The surface that the binder covered was mostly β-sheet, with an exposed strand edge and hydrophobic side chains set among charged ones. It belonged to a DUF3276 family protein from Actinomycetes, and the 88-residue minibinder met it chiefly through its first helix and its own strands. All structures and binding effects described here were inferred by computation, not observed.

Target sequence: MAAEFELGDYILVQDGKTFEIFRRMSSESIRYHVAFLGVDVKPRGDEFRVRLGARNGDDQILGGVRLSMDPEQFARFREFMALAIAARDRTDAA

Starting binder: HKLTWRERRELDLKYIPEMKERFEKKFPKFELNAPRMDPEKGYILQLISDEPIPQKIIEEAKKEAKKVVRGILGPGARIKVIAKKLPR

This is the structural model for those sequences.
Amino acid sequence: MAAEFELGDYILVQDGKTFEIFRRMSSESIRYHVAFLGVDVKPRGDEFRVRLGARNGDDQILGGVRLSMDPEQFARFREFMALAIAARDRTDAA
Amino acid sequence: HKLTWRERRELDLKYIPEMKERFEKKFPKFELNAPRMDPEKGYILQLISDEPIPQKIIEEAKKEAKKVVRGILGPGARIKVIAKKLPR
């Protein structure tokens, strides 16, 4: 079951065990298996700065994308990301 | 000649399941992921396992993965294959 989240030039898609990052204006995409997906969120003033990419041990994130979101965008993002985090948690527990 | 993101996704949804079916049938201890499906920059494949796999088997699996992708996407596809174990 696929879920989508759009923010500016980016489209994020969660589908089963895969998390995909597309850009509207590029033929490129990045596909992560959820087991290797990292997400970091830092509140900064009236917005949230989000890093998505390949997780390293100790929660270090490599490559990927950096997004800025207002609180309403972040609330929708958090609901969307819950699906990817749940998929990752199931993979980690198995 | 620029594809929309939906068209890009639809192409990936056409090819990746066939790649997975052909590869995972022969190497069921690996799960195939395709981090990059880009004709210009090349293709990256990940062979993901839940357990340690002997190096000889890894090399055989990498050769098969390249064969599968070239069979579906063409013999000129530039492919890099990486084996990864799930973090546990």

Each candidate was made by editing the template, meaning the best design up to that point, and edits were carried forward only where stated. Target residues are always labelled as such; all others are the binder's.

The first candidate combined R9Y, I16D and K84S. In the first helix, R9 had formed salt bridges with target D15 and E20 and lain against target V13 and F22, while I16 touched target R31. K84, in the third strand, had rested on target F36. For binding to the target, the combination was predicted to be strongly detrimental. No reliable placement of the binder emerged. Losing the salt bridges was a plausible cause, but no edit was tested alone.

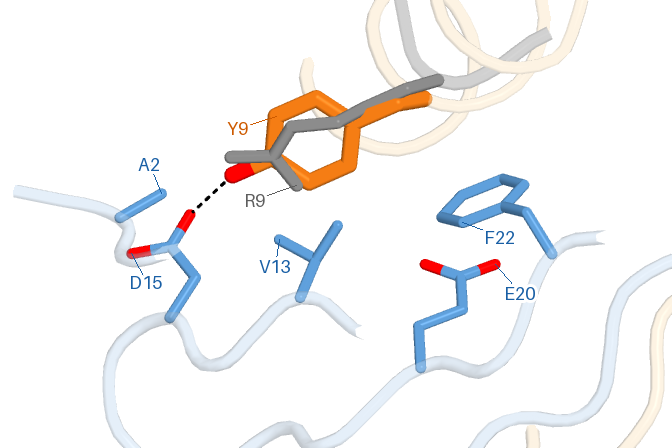
R9Y is shown with the old side chain in gray, the new one in orange, and target V13, D15, E20 and F22 in blue. Only one of the repeated predictions is pictured each time, with dashes for its possible hydrogen bonds; the text goes by what most predictions agree on, which may be fewer bonds.

W5F changed a first-helix tryptophan that lay against target E4, I11 and F22. For this variant, the interface was predicted to bind worse. Phenylalanine kept those partners and reached target V13, although R9 lost target F22. The smaller ring may have covered the patch less fully.

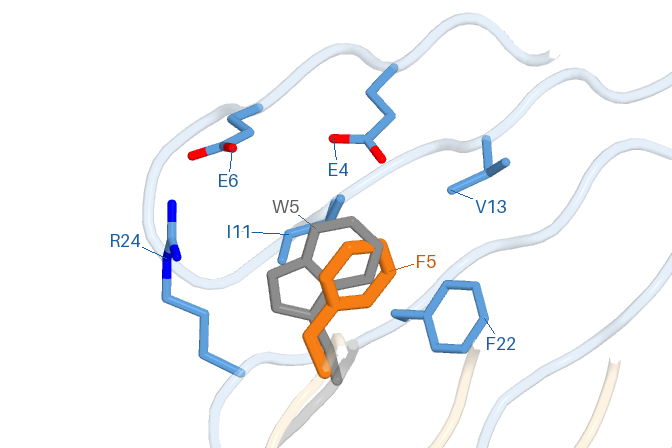
W5F is shown among target E4, I11, V13 and F22.

N33Q, I48F and K84M altered one residue in each strand. N33 had hydrogen-bonded to the backbone of target R31, I48 had touched target H33 and F36, and K84 had shared that phenylalanine. The variant gave a large loss of predicted affinity, and the complex could not be modelled with confidence. Crowding between the sheets was possible, though the edits could not be judged separately.

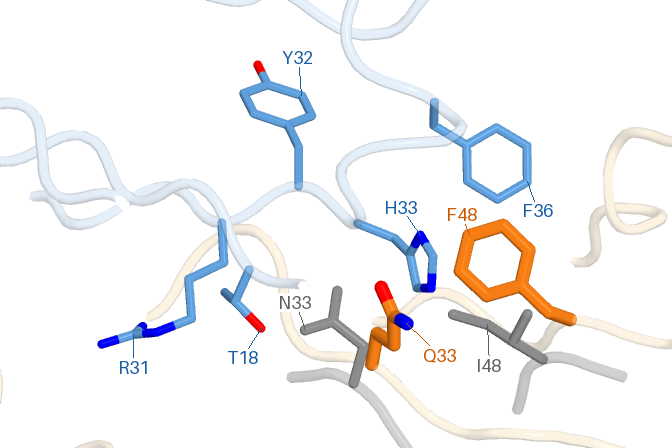
N33Q and I48F appear with target T18, R31, Y32, H33 and F36.

L45F in the second strand, P54S in a loop and A65V in the second helix replaced residues with no lasting target contact. Their computed effect on binding was roughly neutral. The new residues also stayed clear of the target, which probably explained the tolerance.

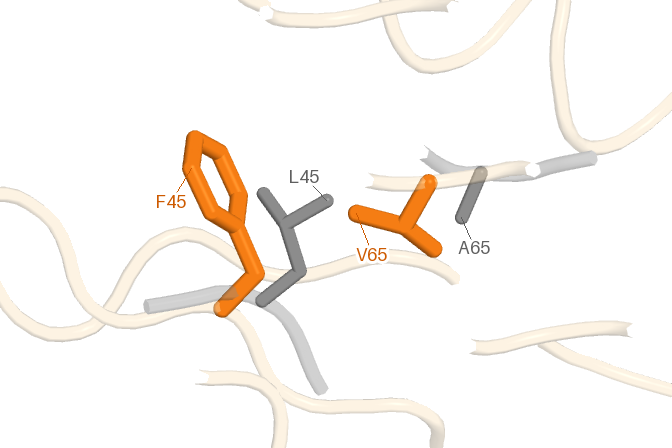
L45F and A65V are shown, with no target residue close enough to draw.

A34E changed a first-strand alanine whose backbone hydrogen-bonded to target R31. For binding, the edit was predicted to be detrimental. Glutamate only grazed that arginine, and nearby E31 and N33 lost their hydrogen bonds to the target. Disturbing the strand apparently outweighed any attraction between the opposite charges.

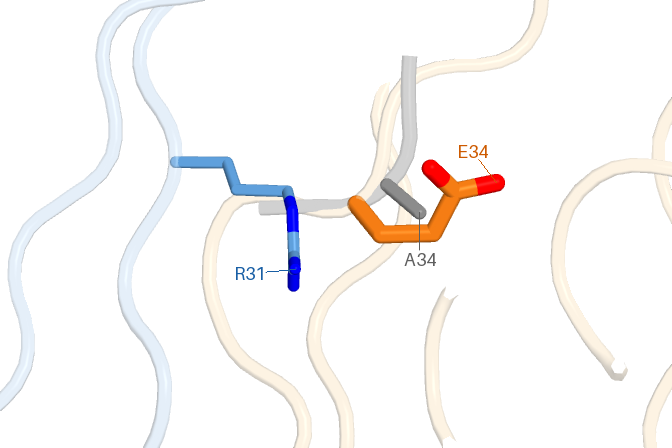
A34E is shown beside target R31.

I57E put a charge in the second helix, where isoleucine had made no consistent target contact. This variant was predicted to bind better and became the template. E57 also stayed off the target. Elsewhere, R8 gained target E28 and S29, and D12 hydrogen-bonded to target S29 and escaped the like charge of target E20, while E31 and N33 lost hydrogen bonds. These indirect shifts did not clearly explain the gain.

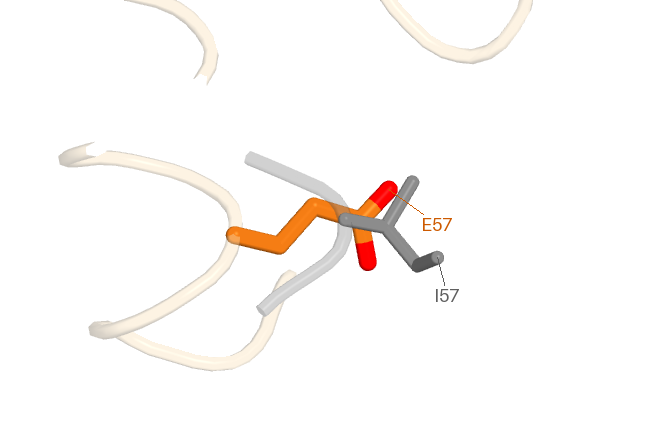
I57E is shown with no target residue in drawing range.

W5M replaced the tryptophan, which now covered target E4, I11, V13 and F22. Predicted affinity fell steeply, and the binder found no dependable position. Together with W5F, this suggested that the patch needed a broad, rigid ring more than hydrophobicity alone.

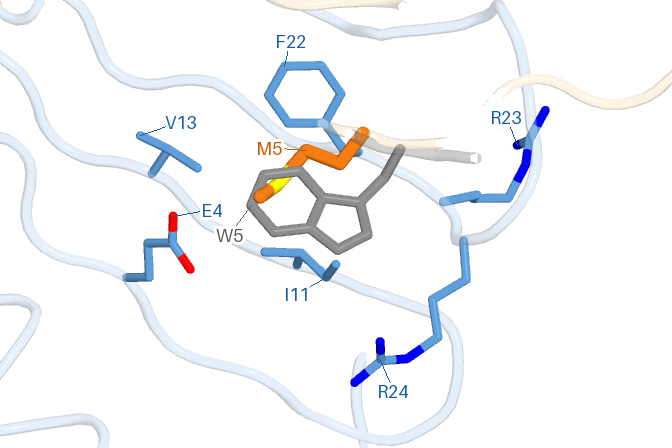
W5M appears with target E4, I11, V13 and F22.

W5Y came with N33F and P35E. W5 had covered the same patch, N33 had brushed target T18, R31, Y32 and H33, and P35 had paired backbone to backbone with target R31. The modelled effect was unfavorable for binding. Y5 hydrogen-bonded to target E4 but lost target V13, F33 pressed against the residues N33 had brushed, and E35 kept the backbone bond. A smaller ring at position 5 again fitted the result, although the other edits may have contributed.

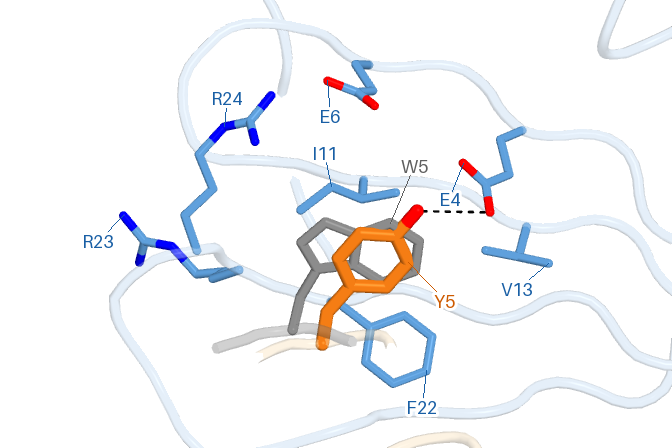
W5Y is shown among target E4, I11, V13 and F22.

M19F changed a first-helix residue with no persistent target contact. For binding, it was predicted to be about neutral. Phenylalanine made no such contact either, so its ring presumably offered the interface nothing.

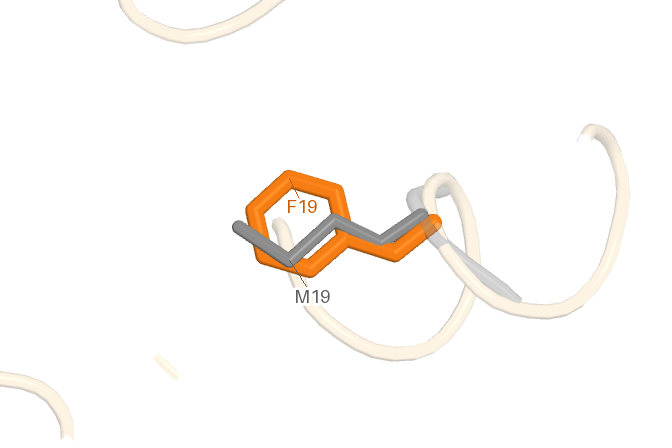
M19F is shown without any target residue near enough to draw.

M37K edited a first-strand methionine whose backbone paired with that of target S29. The interface was predicted to bind far worse. The pairing survived, but R8 left target F22, E28 and S29 for the backbone of target R23 and S26. A positive charge here may have displaced R8 and sat poorly near target R31.

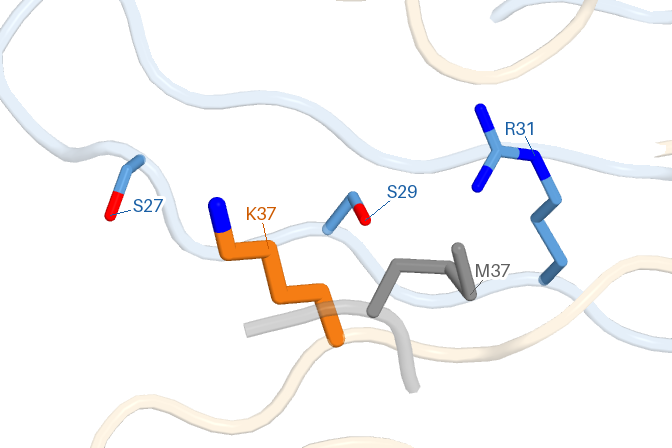
M37K appears beside target S27, S29 and R31.

D38Y replaced an aspartate that lay against target E28 despite their like charges. The variant showed a large loss of predicted affinity. Tyrosine held no stable target contact, R9 lost its salt bridge to target E20, and D12 lost its hydrogen bond to target S29. Removing an apparent repulsion with a bulky ring seemed to cost more in fit than it saved.

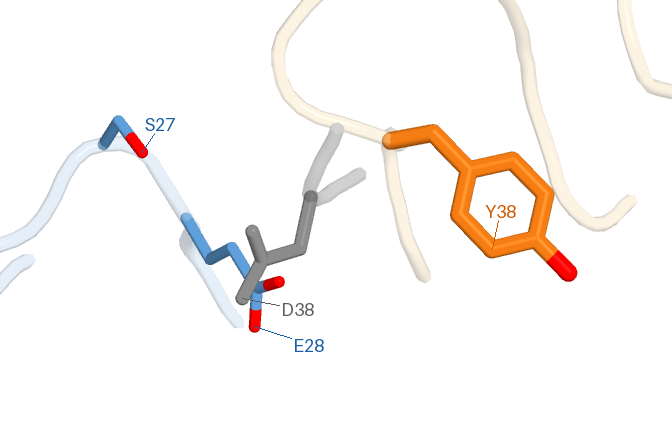
D38Y is shown with target S27 and E28.

K85W changed a third-strand lysine that only skimmed target F36. Its computed effect was unfavorable for binding. Tryptophan made equally faint contact, while R88 lost a hydrogen bond to the target and K2 gained one. The contacts left the decline unexplained.

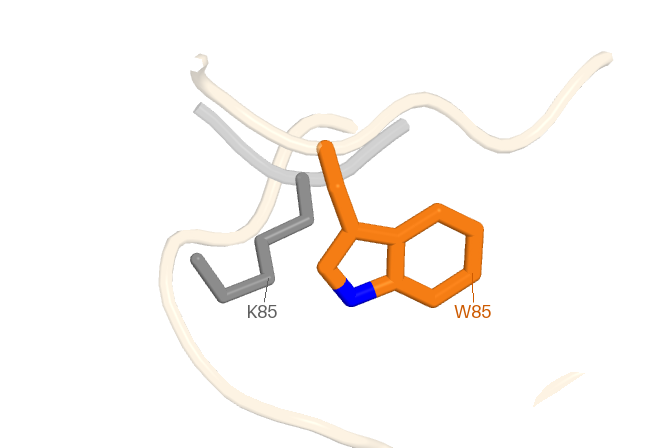
K85W is shown with no target residue close enough to include.

M37S returned to the methionine paired with target S29. For binding, the edit was predicted to be detrimental. The backbone bond again remained, but salt bridges from D12 to target R31 and from K41 to target E28 disappeared. Since both replacements kept the pairing, methionine's side chain probably mattered by supporting its neighbours.

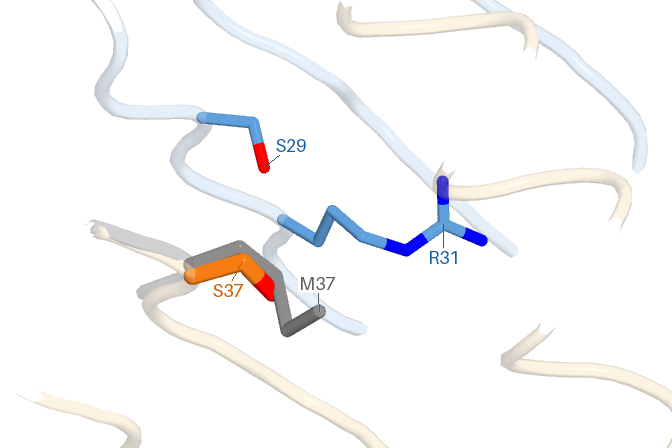
M37S appears beside target S29 and R31.

E31Y replaced the first-strand glutamate that formed a salt bridge with target K17. This variant was predicted to bind far worse. Tyrosine leaned on target H33 instead, and Q46 lost target F36. The new ring contact was apparently a poor substitute for the charge pair.

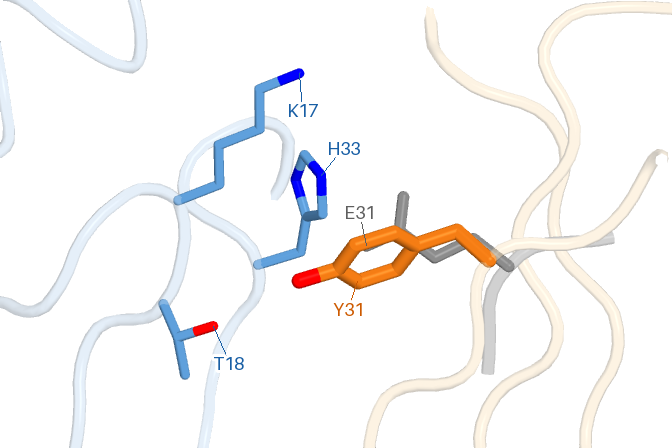
E31Y is shown with target K17, T18 and H33.

I48N made a polar residue of the isoleucine resting against target H33 and F36. The result was a loss of predicted affinity. Asparagine retained only target F36, and the bridge from E31 to target K17 vanished. These target rings likely preferred a nonpolar partner, since covering an amide takes away its hydrogen bonds to water.

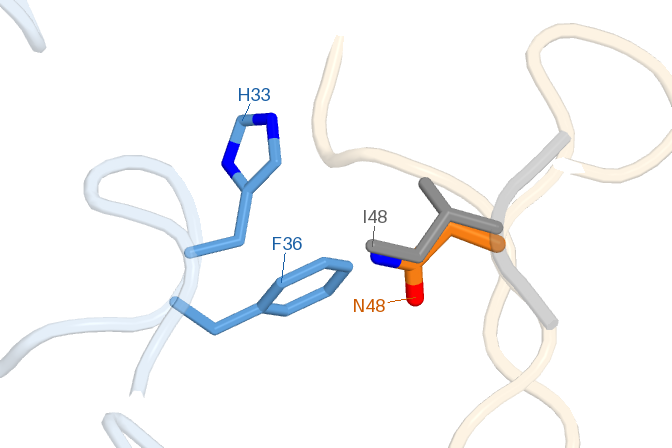
I48N appears with target H33 and F36.

R8Q shortened a first-helix arginine that stretched across target F22, S27, E28 and S29 and hydrogen-bonded to the backbone of target S27. The modelled effect was strongly unfavorable for binding. Glutamine merely rested against target S27, suggesting that the site needed reach, positive charge or both.

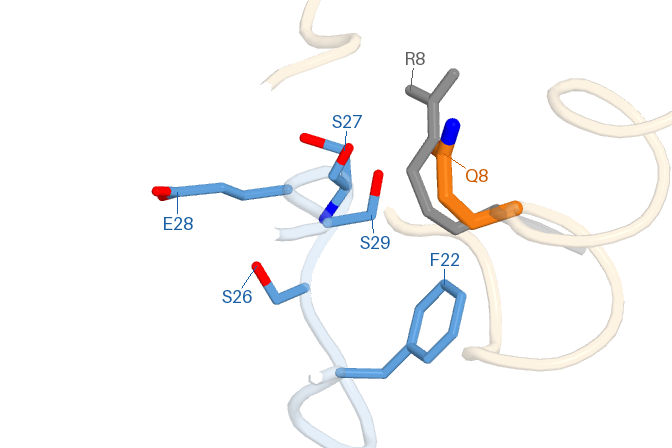
R8Q is shown among target F22, S27, E28 and S29.

P35K replaced the proline whose backbone paired with target R31. For binding, the edit was predicted to be beneficial, and it joined I57E in the template. Lysine kept the pairing and lay against target Y32. N33 regained its backbone partner, target R31, while R36 reached target I30 and D38 bonded to target S27, although R8 and Q46 lost some packing. Proline often distorts strands, but the earlier candidate containing P35E had also removed it, so lysine's own packing may have mattered.

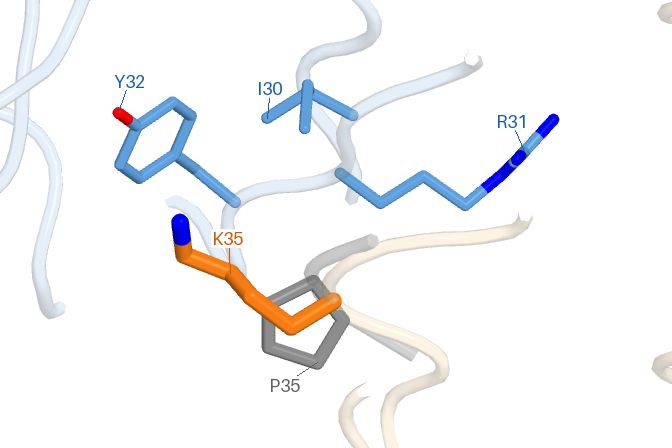
P35K appears beside target I30, R31 and Y32.

R8K, P17A and Y43H came together. R8 now touched only target F22, while P17 in the first helix and Y43 in the second strand had no regular target contact. The interface was predicted to bind better, and all three edits entered the template. K8 kept target F22 and hydrogen-bonded to the backbone of target S27, against which D38 and P39 also settled. A17 and H43 stayed off the target. Lysine preserved the charge and alanine may have steadied the helix, but no single edit could be credited.

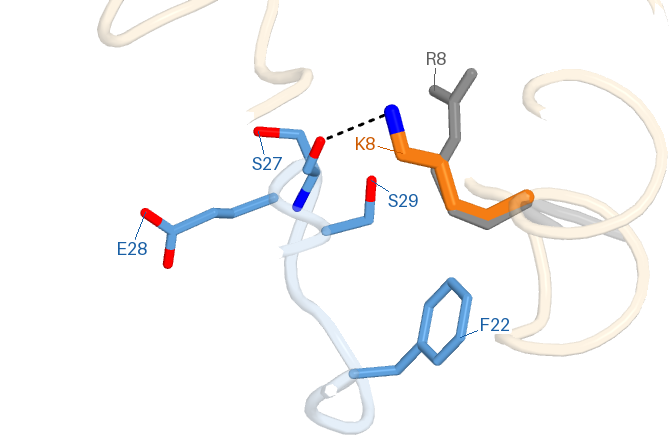
R8K is shown with target F22, S27, E28 and S29.

R36V replaced a first-strand arginine lying against target E28. Predicted affinity stayed about level, and the edit was not kept. Valine held the same contact, although K41 lost its salt bridge to target E28 and D12 its packing against target R31. Charge at position 36 therefore seemed dispensable.

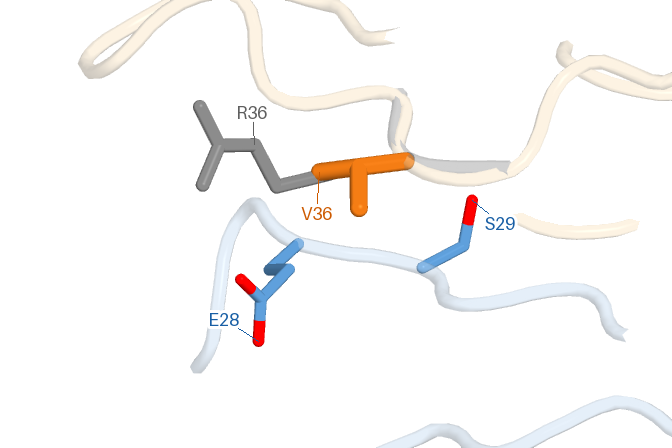
R36V appears beside target E28 and S29.

The best design overall carried R8K, P17A, P35K, Y43H and I57E. It was predicted to bind far better than the starting binder, with a confidently modelled interface.

Final binder: HKLTWREKRELDLKYIAEMKERFEKKFPKFELNAKRMDPEKGHILQLISDEPIPQKEIEEAKKEAKKVVRGILGPGARIKVIAKKLPR

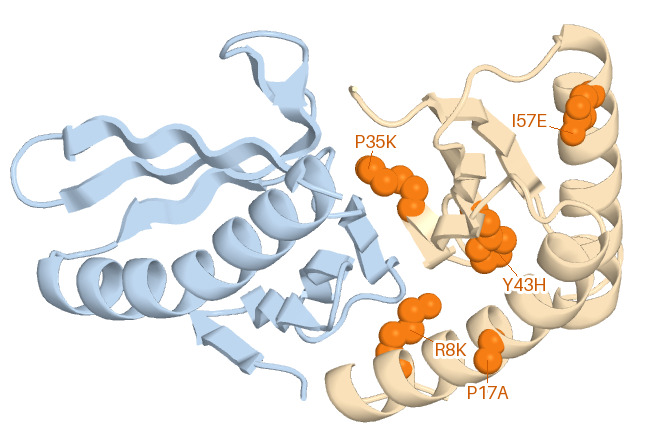
The whole final complex is shown with the target in pale blue, the binder in pale orange and the side chains that differ from the start as orange spheres.

Against this target, the predictions favored a helix lying across the sheet and a strand paired with its edge. On the helix, they preferred tryptophan at position 5 over target I11, V13 and F22, and a long, positive side chain at 8. The best design also retained salt bridges from R9 to target D15 and E20 and from D12 to target R31, though neither residue was edited alone. Along the strands, they favored glutamate at 31 for target K17, lysine at 35 against target Y32, methionine at 37, a small polar aspartate at 38, and nonpolar isoleucine at 48 for target H33 and F36, with the backbones of 35 and 37 bonded to target R31 and S29.

The predictions disfavored shrinking the tryptophan, putting glutamine at 8 or glutamate at 34, making 37 or 48 polar, and placing bulky rings at 31, 38 or 85.